Researcher: The target is a MerR family transcriptional regulator from Sporosarcina, with this sequence: MGKDKLRIGELADIAGVSKRTIDYYTNLNLLKPSRSDTGYRLFELSDVEQLDKISHLKGKGFSLEEINEKLAFPDTSEQVLEKALLVKSNLQELLVLLKRAERENSSIKESITHDTLPVIQALLQLLV

The starting antibody Fv is: VH: QVQLVQSGAEVKKPGASVKVSCKASGYDINTQNIHWVRQAPGQGLEWMGRIYPKYAVTKYAPRLQDRVTMTRDTSTSTVYMELSSLRSEDTAVYYCARLGLPSEDPEENKAYWGQGTTVTVSS VL: DVVMTQSPLSLPVTLGQPASISCKSSQSVMDVFGENLLNWFQQRPGQSPRRLIYKASNRDSGVPDRFSGSGSGTDFTLKISRVEAEDVGVYYCMQYGHLPPTFGQGTRLEIK

Here is the predicted structure of the unmutated complex.
Amino acid sequence: MGKDKLRIGELADIAGVSKRTIDYYTNLNLLKPSRSDTGYRLFELSDVEQLDKISHLKGKGFSLEEINEKLAFPDTSEQVLEKALLVKSNLQELLVLLKRAERENSSIKESITHDTLPVIQALLQLLV
Amino acid sequence: QVQLVQSGAEVKKPGASVKVSCKASGYDINTQNIHWVRQAPGQGLEWMGRIYPKYAVTKYAPRLQDRVTMTRDTSTSTVYMELSSLRSEDTAVYYCARLGLPSEDPEENKAYWGQGTTVTVSS
Amino acid sequence: DVVMTQSPLSLPVTLGQPASISCKSSQSVMDVFGENLLNWFQQRPGQSPRRLIYKASNRDSGVPDRFSGSGSGTDFTLKISRVEAEDVGVYYCMQYGHLPPTFGQGTRLEIK
């Protein structure tokens, strides 16, 4: 179950594109919404990232047909970069919360040190 | 009726961070992006990024993405922009703005800007 | 980044006379349907920016009809048919057809 289902209007608002553009990309299979019980299209927050990828590739001069091919068959490098962006966002939020917790004399750091820090250290070993 | 009210002026030393707040009233902040734009003295406008407060979805200018973080507190209808590792070149007026939606509802299409927050970075 | 180039950068105008400001983009700012993703902003002295024109040619509500926008693709123009004293300020074009959105350098309009 997706945590946040979006109707076309909300996706348009978040991504800063027109509903017409989303509809066009859906018809080209660049976006693949599901359907509600009543038949209207449901999009996900991941579709915001998809729209950003389409916009980026258009800016590089690729045709929509070329973009469709690139997005249908992502290589491992693209998958790694996609995951890295999600990790960056979550780490930024965690940094804000940890700074707040330190000022409020919270003991939450002990839980994070046990469960999360080894994973962060392993990532650093791979990247440095 | 719609207002964006920003926090007050700040003076910082190089290497510090600054966090500017933008409190929205007169509309539900969960319905539109809030953008951050800055203006160095005597210079033009520079887009820094945007946040969609409902889901905390952010997009940052590539030039700033290593140093900028945008967050929100929906319970107080407030968004924040934090810029770290400050340099003298970061001296600017910082604006939050709602730039409007393409909509048949004229109120949704309206743009609003905060009053601006002056950040001075000096040794 | 898409470079937005405005001209002139300084525009002294006699009250009641027309003014014209050019904005050129380094890449087309049209979407797939031919809509021009370009806004015009006005910044009066000591004030926050205010949007005048959206999608190249659409006037915001409350903006006097002496302001008009035109152009397509890479070439855009803001015109003021009869300049009034309250029009003093800096005018910026902004494209949002490409990430990141970018602004022109600004055109300072002054009464001579």

Modeller: All structures and binding outcomes here are computed predictions, not experimental measurements.

Researcher: Numbering sequentially along each chain, with H: for heavy and L: for light, what does H:R50V in CDR-H2 do?

Modeller: It ranks far lower than the start, which remains the baseline. H:Arg50 hydrogen-bonds to the backbone of target Ala15, and with valine the antibody cannot be placed reliably. Valine is short and has no side-chain donor, so losing that bond is a plausible cause.

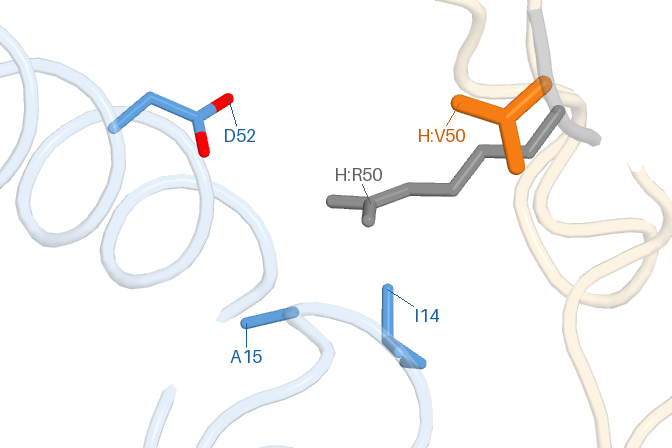
H:R50V is overlaid on the earlier pose near target Ile14, Ala15 and Asp52, with the old side chain gray, the new one orange and target residues blue. Throughout, dashed lines are the polar contacts of just the one model drawn; the text follows the consensus of the predictions, so the two can differ.

Researcher: What about H:L101I in CDR-H3 together with L:V32T in CDR-L1?

Modeller: This candidate ranks about level with the baseline, and neither substitution is kept. H:Ile101 rests against target Asp13 as the leucine does. L:Thr32 retains valine's contact with target Tyr24 but loses Lys58. Both replacements preserve side-chain size, which may be why the pair is tolerated.

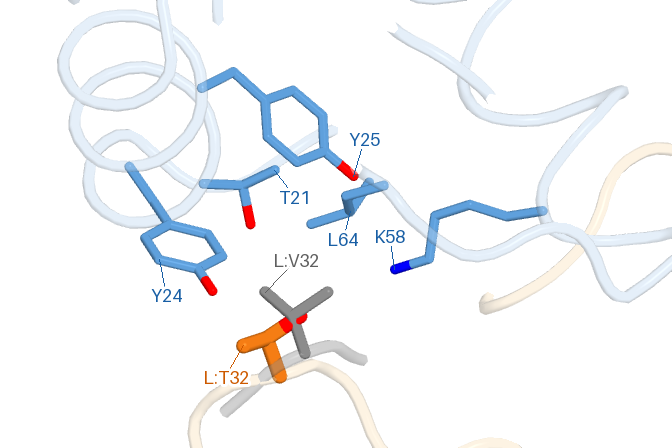
L:V32T is shown with target Thr21, Tyr24, Tyr25, Lys58 and Leu64.

Researcher: How does H:Y52L in CDR-H2 fare?

Modeller: It is a far poorer predicted binder, so tyrosine stays. H:Tyr52 lies against Asp13 and Ile14 on a target helix, whereas the leucine candidate has no dependable binding pose. Hydrophobicity alone apparently cannot replace the flat ring and its polar tip.

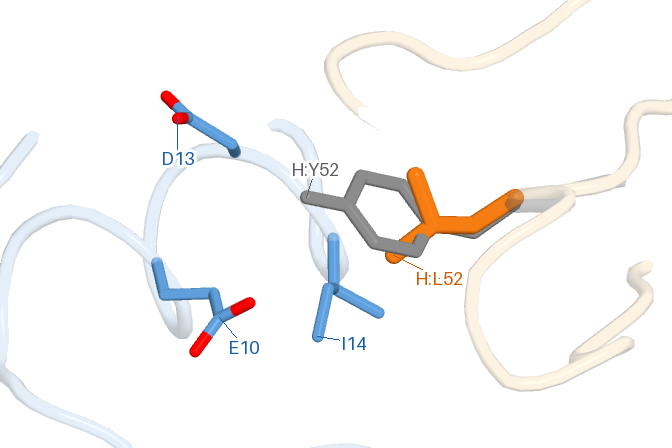
H:Y52L is overlaid on the earlier pose beside target Glu10, Asp13 and Ile14.

Researcher: And L:P101Y in CDR-L3?

Modeller: It is predicted to bind better and becomes the baseline. Neither residue makes a persistent target contact. Elsewhere, H:Lys59 gains a salt bridge with target Glu49, and L:Val32 gains contact with target Tyr25. Replacing proline might let the loops settle differently, but the contacts do not establish a mechanism.

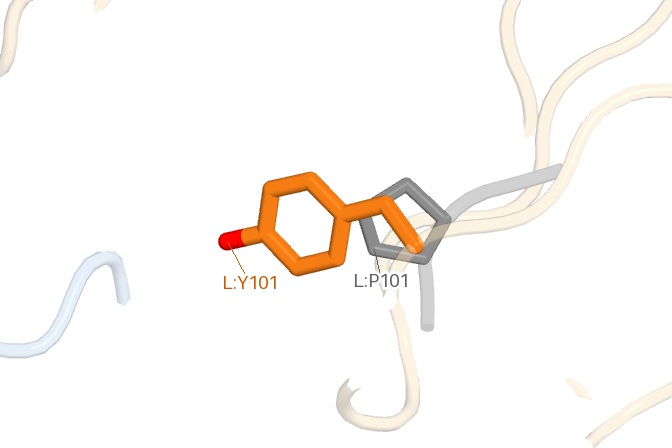
L:P101Y is shown with no target residue close enough to draw.

Researcher: What happens with H:Y55N in CDR-H2?

Modeller: Predicted binding weakens greatly, and the substitution is dropped. H:Tyr55 nestles against target Leu6, Glu10 and Ile14 and hydrogen-bonds to Glu10. With asparagine, no convincing complex emerges. This short, polar side chain probably cannot cover the largely hydrophobic patch.

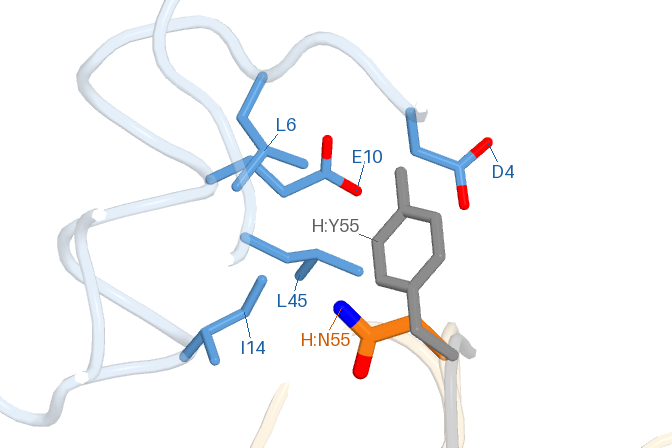
H:Y55N is overlaid on the earlier pose among target Asp4, Leu6, Glu10, Ile14 and Leu45.

Researcher: Where does H:N33S in CDR-H1 rank?

Modeller: Far lower than the baseline, so asparagine remains. H:Asn33 hydrogen-bonds to the backbone of target Asp13 and Ile14, while the serine candidate's placement is uncertain. Serine can also form hydrogen bonds, but it may lack the reach and geometry of the amide.

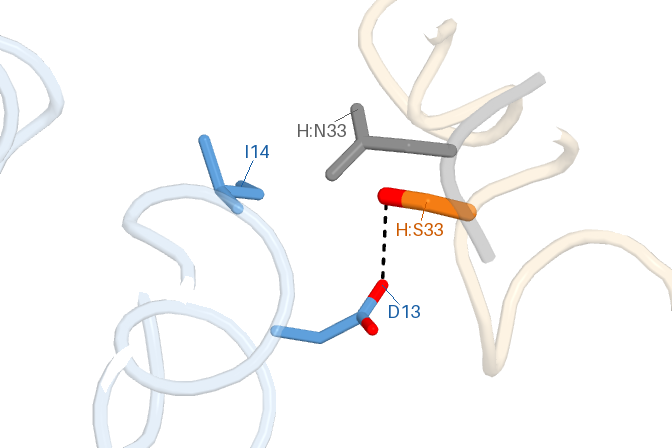
H:N33S is shown beside target Asp13 and Ile14.

Researcher: Suppose H:Y55K is combined with H:P102L in CDR-H3?

Modeller: Predicted binding is about unchanged, and the baseline stands. H:Lys55 keeps contact with target Ile14 but gives up Leu6 and Glu10, including the hydrogen bond. H:Leu102 touches target Gly16 as well as Val17, which proline already contacts.

Neighbouring residues adjust too. The H:Arg50 backbone bond moves from target Ala15 to Ile14, H:Asn33 loses its Ile14 bond while packing against Asp13, H:Tyr52 picks up Glu10, and H:Lys59 loses its Glu49 bridge. Lysine's long hydrocarbon stem may supply packing that asparagine cannot, although the effects of the two substitutions are not separated.

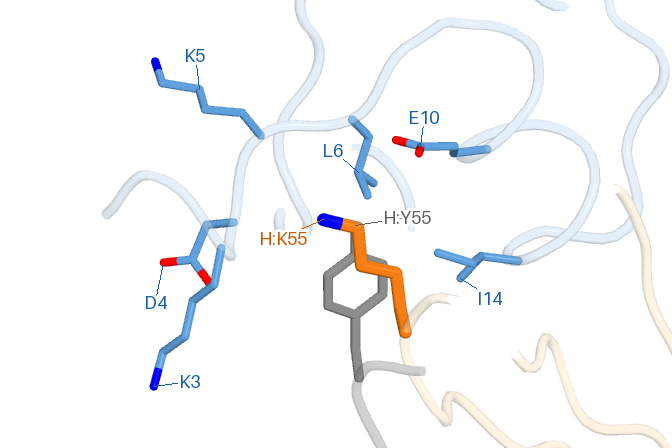
H:Y55K is shown with target Lys3, Asp4, Lys5, Leu6, Glu10 and Ile14.

Researcher: What is the effect of H:K54H in CDR-H2?

Modeller: It is predicted to weaken binding and is not kept. H:Lys54 forms a salt bridge with target Glu10, whereas histidine has no lasting target contact. Being shorter and mostly neutral, histidine is probably a poor partner for that carboxylate.

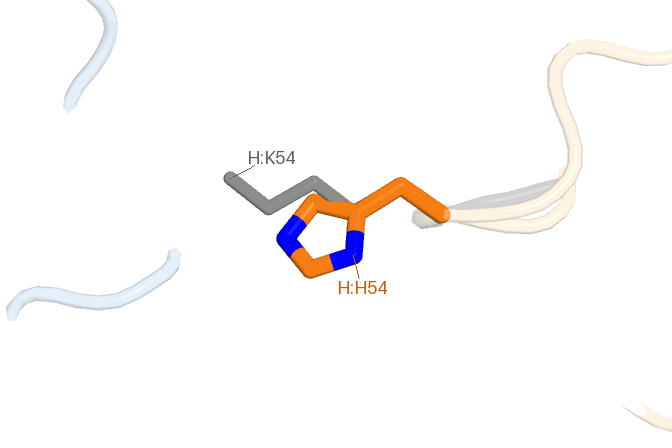
H:K54H is shown with the old binder overlaid on the new pose and no target residue close enough to draw.

Researcher: How about H:Y52A?

Modeller: That candidate is far inferior by the score and is set aside. Alanine removes the ring that meets target Asp13 and Ile14, and the prediction settles on no trustworthy arrangement. A methyl group presumably leaves too much of that surface uncovered.

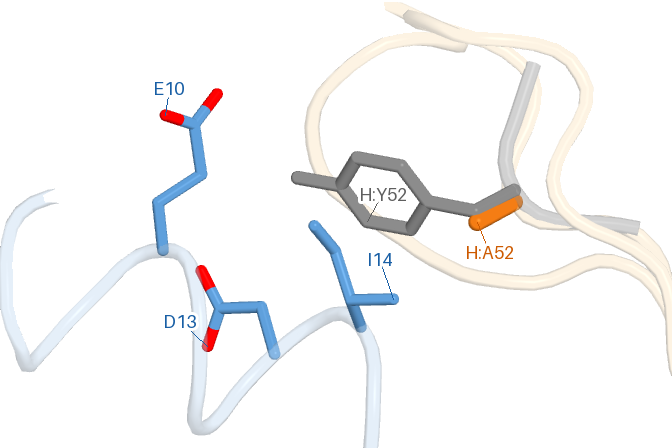
H:Y52A is overlaid on the earlier pose near target Glu10, Asp13 and Ile14.

Researcher: What does L:Q27L in CDR-L1 give?

Modeller: It ranks much the same, so glutamine stays. L:Gln27 only grazes target Gly59, and leucine fits more closely against it. This seems to be a peripheral contact where extra hydrophobic surface adds little.

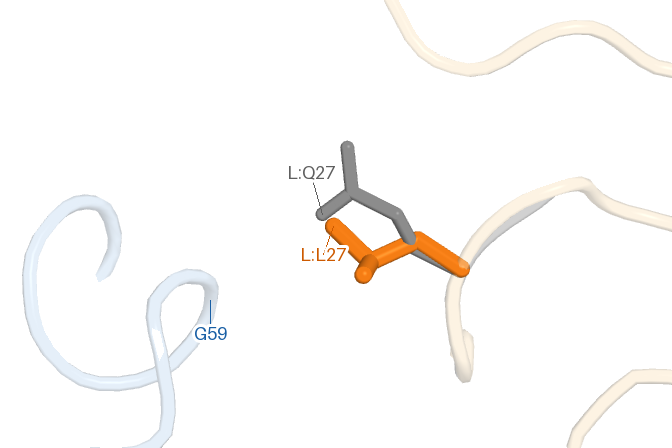
L:Q27L is shown beside target Gly59, with the old binder overlaid on the new pose.

Researcher: And L:F33W, in the same loop?

Modeller: It is predicted to bind worse and is dropped. L:Phe33 sits against target Arg20, Thr21 and Tyr24. Tryptophan keeps Arg20 and Tyr24 and adds a hydrogen bond to the Arg20 backbone, but loses Thr21. The larger ring may fit this helix awkwardly enough to outweigh the new bond.

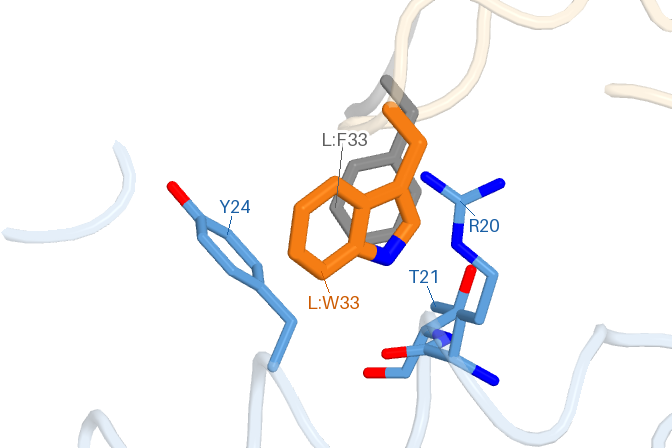
L:F33W is shown with target Arg20, Thr21 and Tyr24.

Researcher: How does L:F33S compare with the baseline?

Modeller: It ranks higher and is carried forward. Of phenylalanine's contacts, L:Ser33 retains only target Arg20, while neighbouring L:Val32 now reaches Thr21. A small side chain may let the loop settle against the helix, even though it covers less of the target itself.

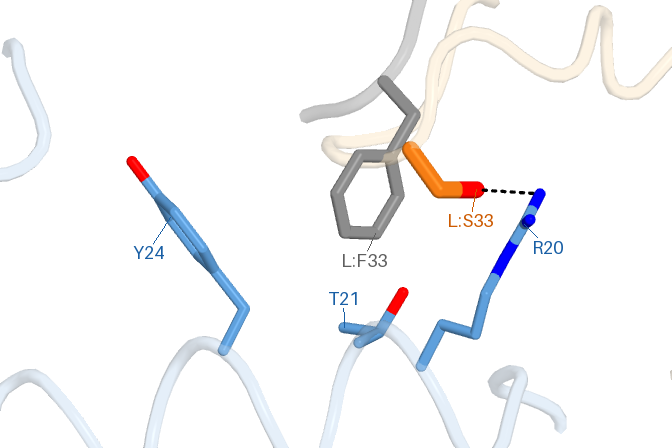
L:F33S is shown with target Arg20, Thr21 and Tyr24.

Researcher: What comes of H:P102V in CDR-H3?

Modeller: It is roughly equivalent by the score and is not adopted. In this baseline, H:Pro102 touches target Ala12, Gly16, Val17 and Ser18, while valine meets only the loop residues Gly16 and Val17. H:Arg50 gains packing with target Ala15 and takes over the Asp52 salt bridge from H:Lys59, which now just rests against Asp52. L:Val32 loses target Tyr25. These gains and losses may cancel.

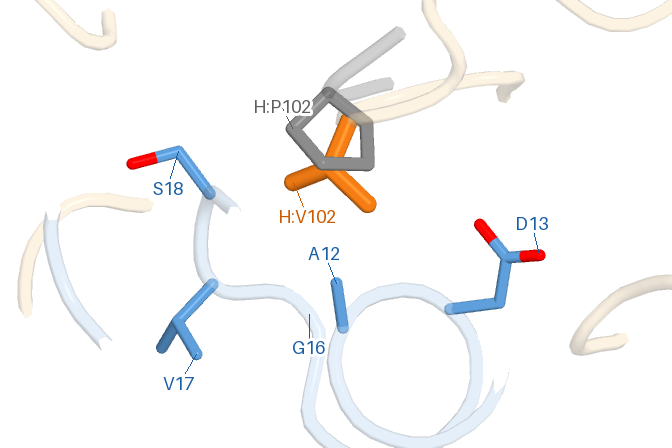
H:P102V is shown with target Ala12, Asp13, Gly16, Val17 and Ser18.

Researcher: And if H:P102V comes with L:H98F in CDR-L3?

Modeller: The pair gives a better predicted binder, and both substitutions enter the baseline. H:Val102 again narrows proline's contacts to target Gly16 and Val17. Where L:His98 only brushes target Gly59, phenylalanine presses against Lys58 and Gly59. H:Glu104 also gains a salt bridge with target Lys19, H:Lys59 adds packing with Asp52, and L:Val32 loses Tyr25.

Since H:P102V alone is neutral, the gain points to L:H98F, at least alongside that valine. Its nonpolar ring plausibly suits the lysine stem and the backbone that glycine leaves exposed.

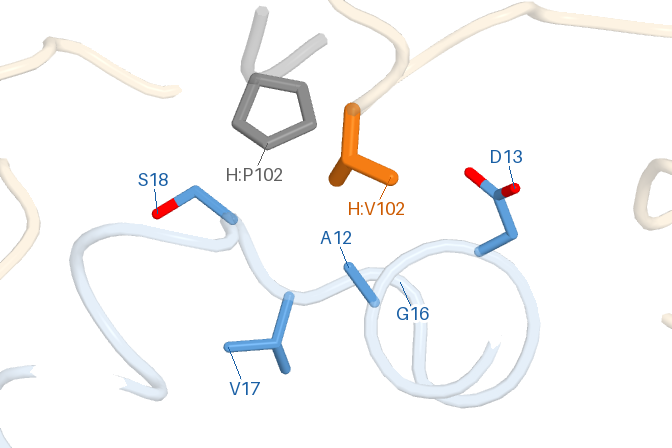
H:P102V in the paired candidate is shown with target Ala12, Asp13, Gly16, Val17 and Ser18.

Researcher: What does L:D31L in CDR-L1 do?

Modeller: It is predicted to bind far worse, so aspartate stays. L:Asp31 makes only glancing contact with target Ser18 and Thr21, yet the leucine candidate has no reliable pose. Those contacts do not explain so large a drop. Aspartate might support the loop's shape or suit its polar surroundings.

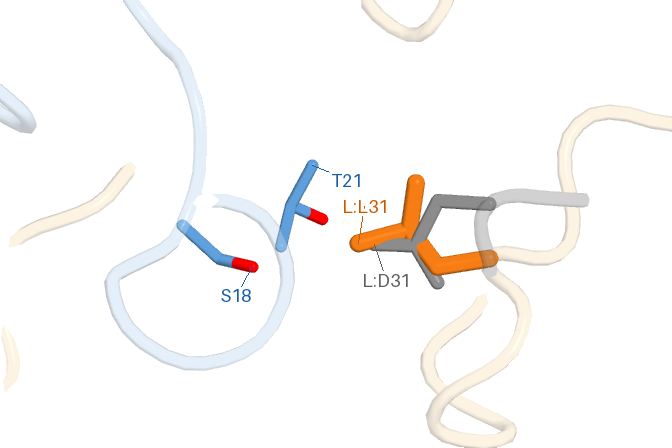
L:D31L is shown beside target Ser18 and Thr21.

Researcher: How does H:Y52N turn out?

Modeller: It ranks lower and is not kept. H:Asn52 retains target Ile14 but loses Asp13. H:Tyr55 also loses its packing against target Glu10, while H:Val102 gains Ser18. Asparagine still permits a defined pose, unlike leucine or alanine in earlier baselines, but tyrosine's broad ring appears to fit best.

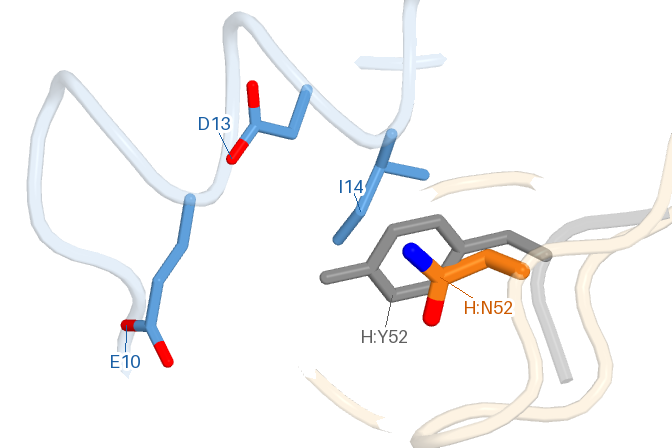
H:Y52N is shown with target Glu10, Asp13 and Ile14.

Researcher: What about the reversal, L:S33F?

Modeller: Predicted binding hardly changes, so serine remains. Phenylalanine adds target Thr21 and Tyr24 to the Arg20 contact, while L:Val32 loses Thr21. Serine's earlier advantage therefore seems to depend on the surrounding sequence, which now includes H:Val102 and L:Phe98.

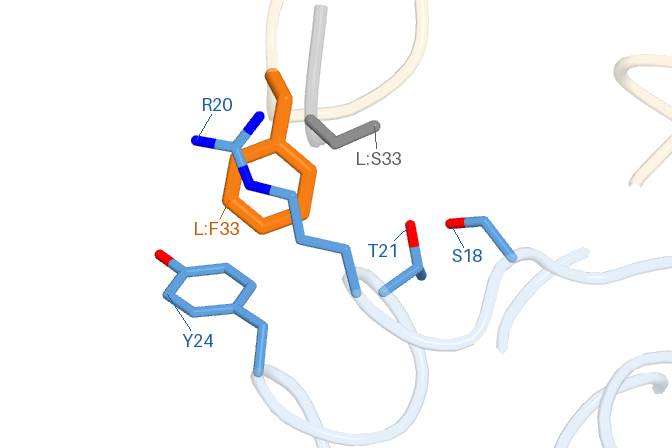
L:S33F is shown with target Ser18, Arg20, Thr21 and Tyr24.

Researcher: Which candidate ranks highest overall?

Modeller: The one carrying H:P102V, L:F33S, L:H98F and L:P101Y. It is predicted to bind far better than the start, with a confidently modelled interface. Its sequence is: VH: QVQLVQSGAEVKKPGASVKVSCKASGYDINTQNIHWVRQAPGQGLEWMGRIYPKYAVTKYAPRLQDRVTMTRDTSTSTVYMELSSLRSEDTAVYYCARLGLVSEDPEENKAYWGQGTTVTVSS VL: DVVMTQSPLSLPVTLGQPASISCKSSQSVMDVSGENLLNWFQQRPGQSPRRLIYKASNRDSGVPDRFSGSGSGTDFTLKISRVEAEDVGVYYCMQYGFLPYTFGQGTRLEIK

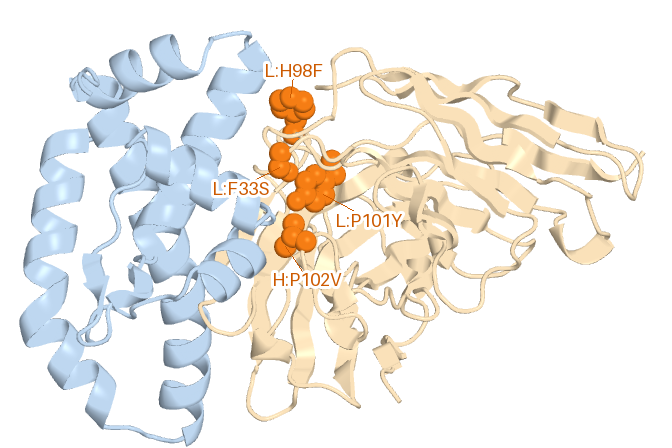
The whole final complex is shown with the target pale blue, the binder pale orange and side chains that differ from the start as orange spheres.

Researcher: So what does this target want from a binder?

Modeller: The predictions favor a heavy chain anchored on the target helix from Glu10 to Ala15. That calls for hydrogen-bond donors that reach the backbone, H:Asn33 and H:Arg50, an aromatic H:Tyr52 against Asp13 and Ile14, and a positive H:Lys54 facing Glu10. Position H:55 seems to need enough length to pack against Ile14, with tyrosine retained and lysine tolerated alongside H:P102L.

On the light chain, they favor a nonpolar ring at L:98 against target Lys58 and Gly59, tyrosine at L:101, probably acting indirectly, and aspartate at L:31. Serine and phenylalanine both serve at L:33 in the final setting, and H:102 accepts proline or valine against the target loop.

The final model also has salt bridges from H:Lys59, H:Glu104 and L:Glu35 to target Asp52, Lys19 and Arg20, respectively. Framework residues H:Thr71, H:Arg72 and H:Asp73 meet target Val96, Glu93 and Arg100. No substitution tests these positions directly.

The predictions argue against shortening the heavy-chain anchors, removing the charge at H:54, or placing leucine at L:31 or tryptophan at L:33. They favor side chains that fit together with their neighbours, since an added contact alone need not improve predicted binding.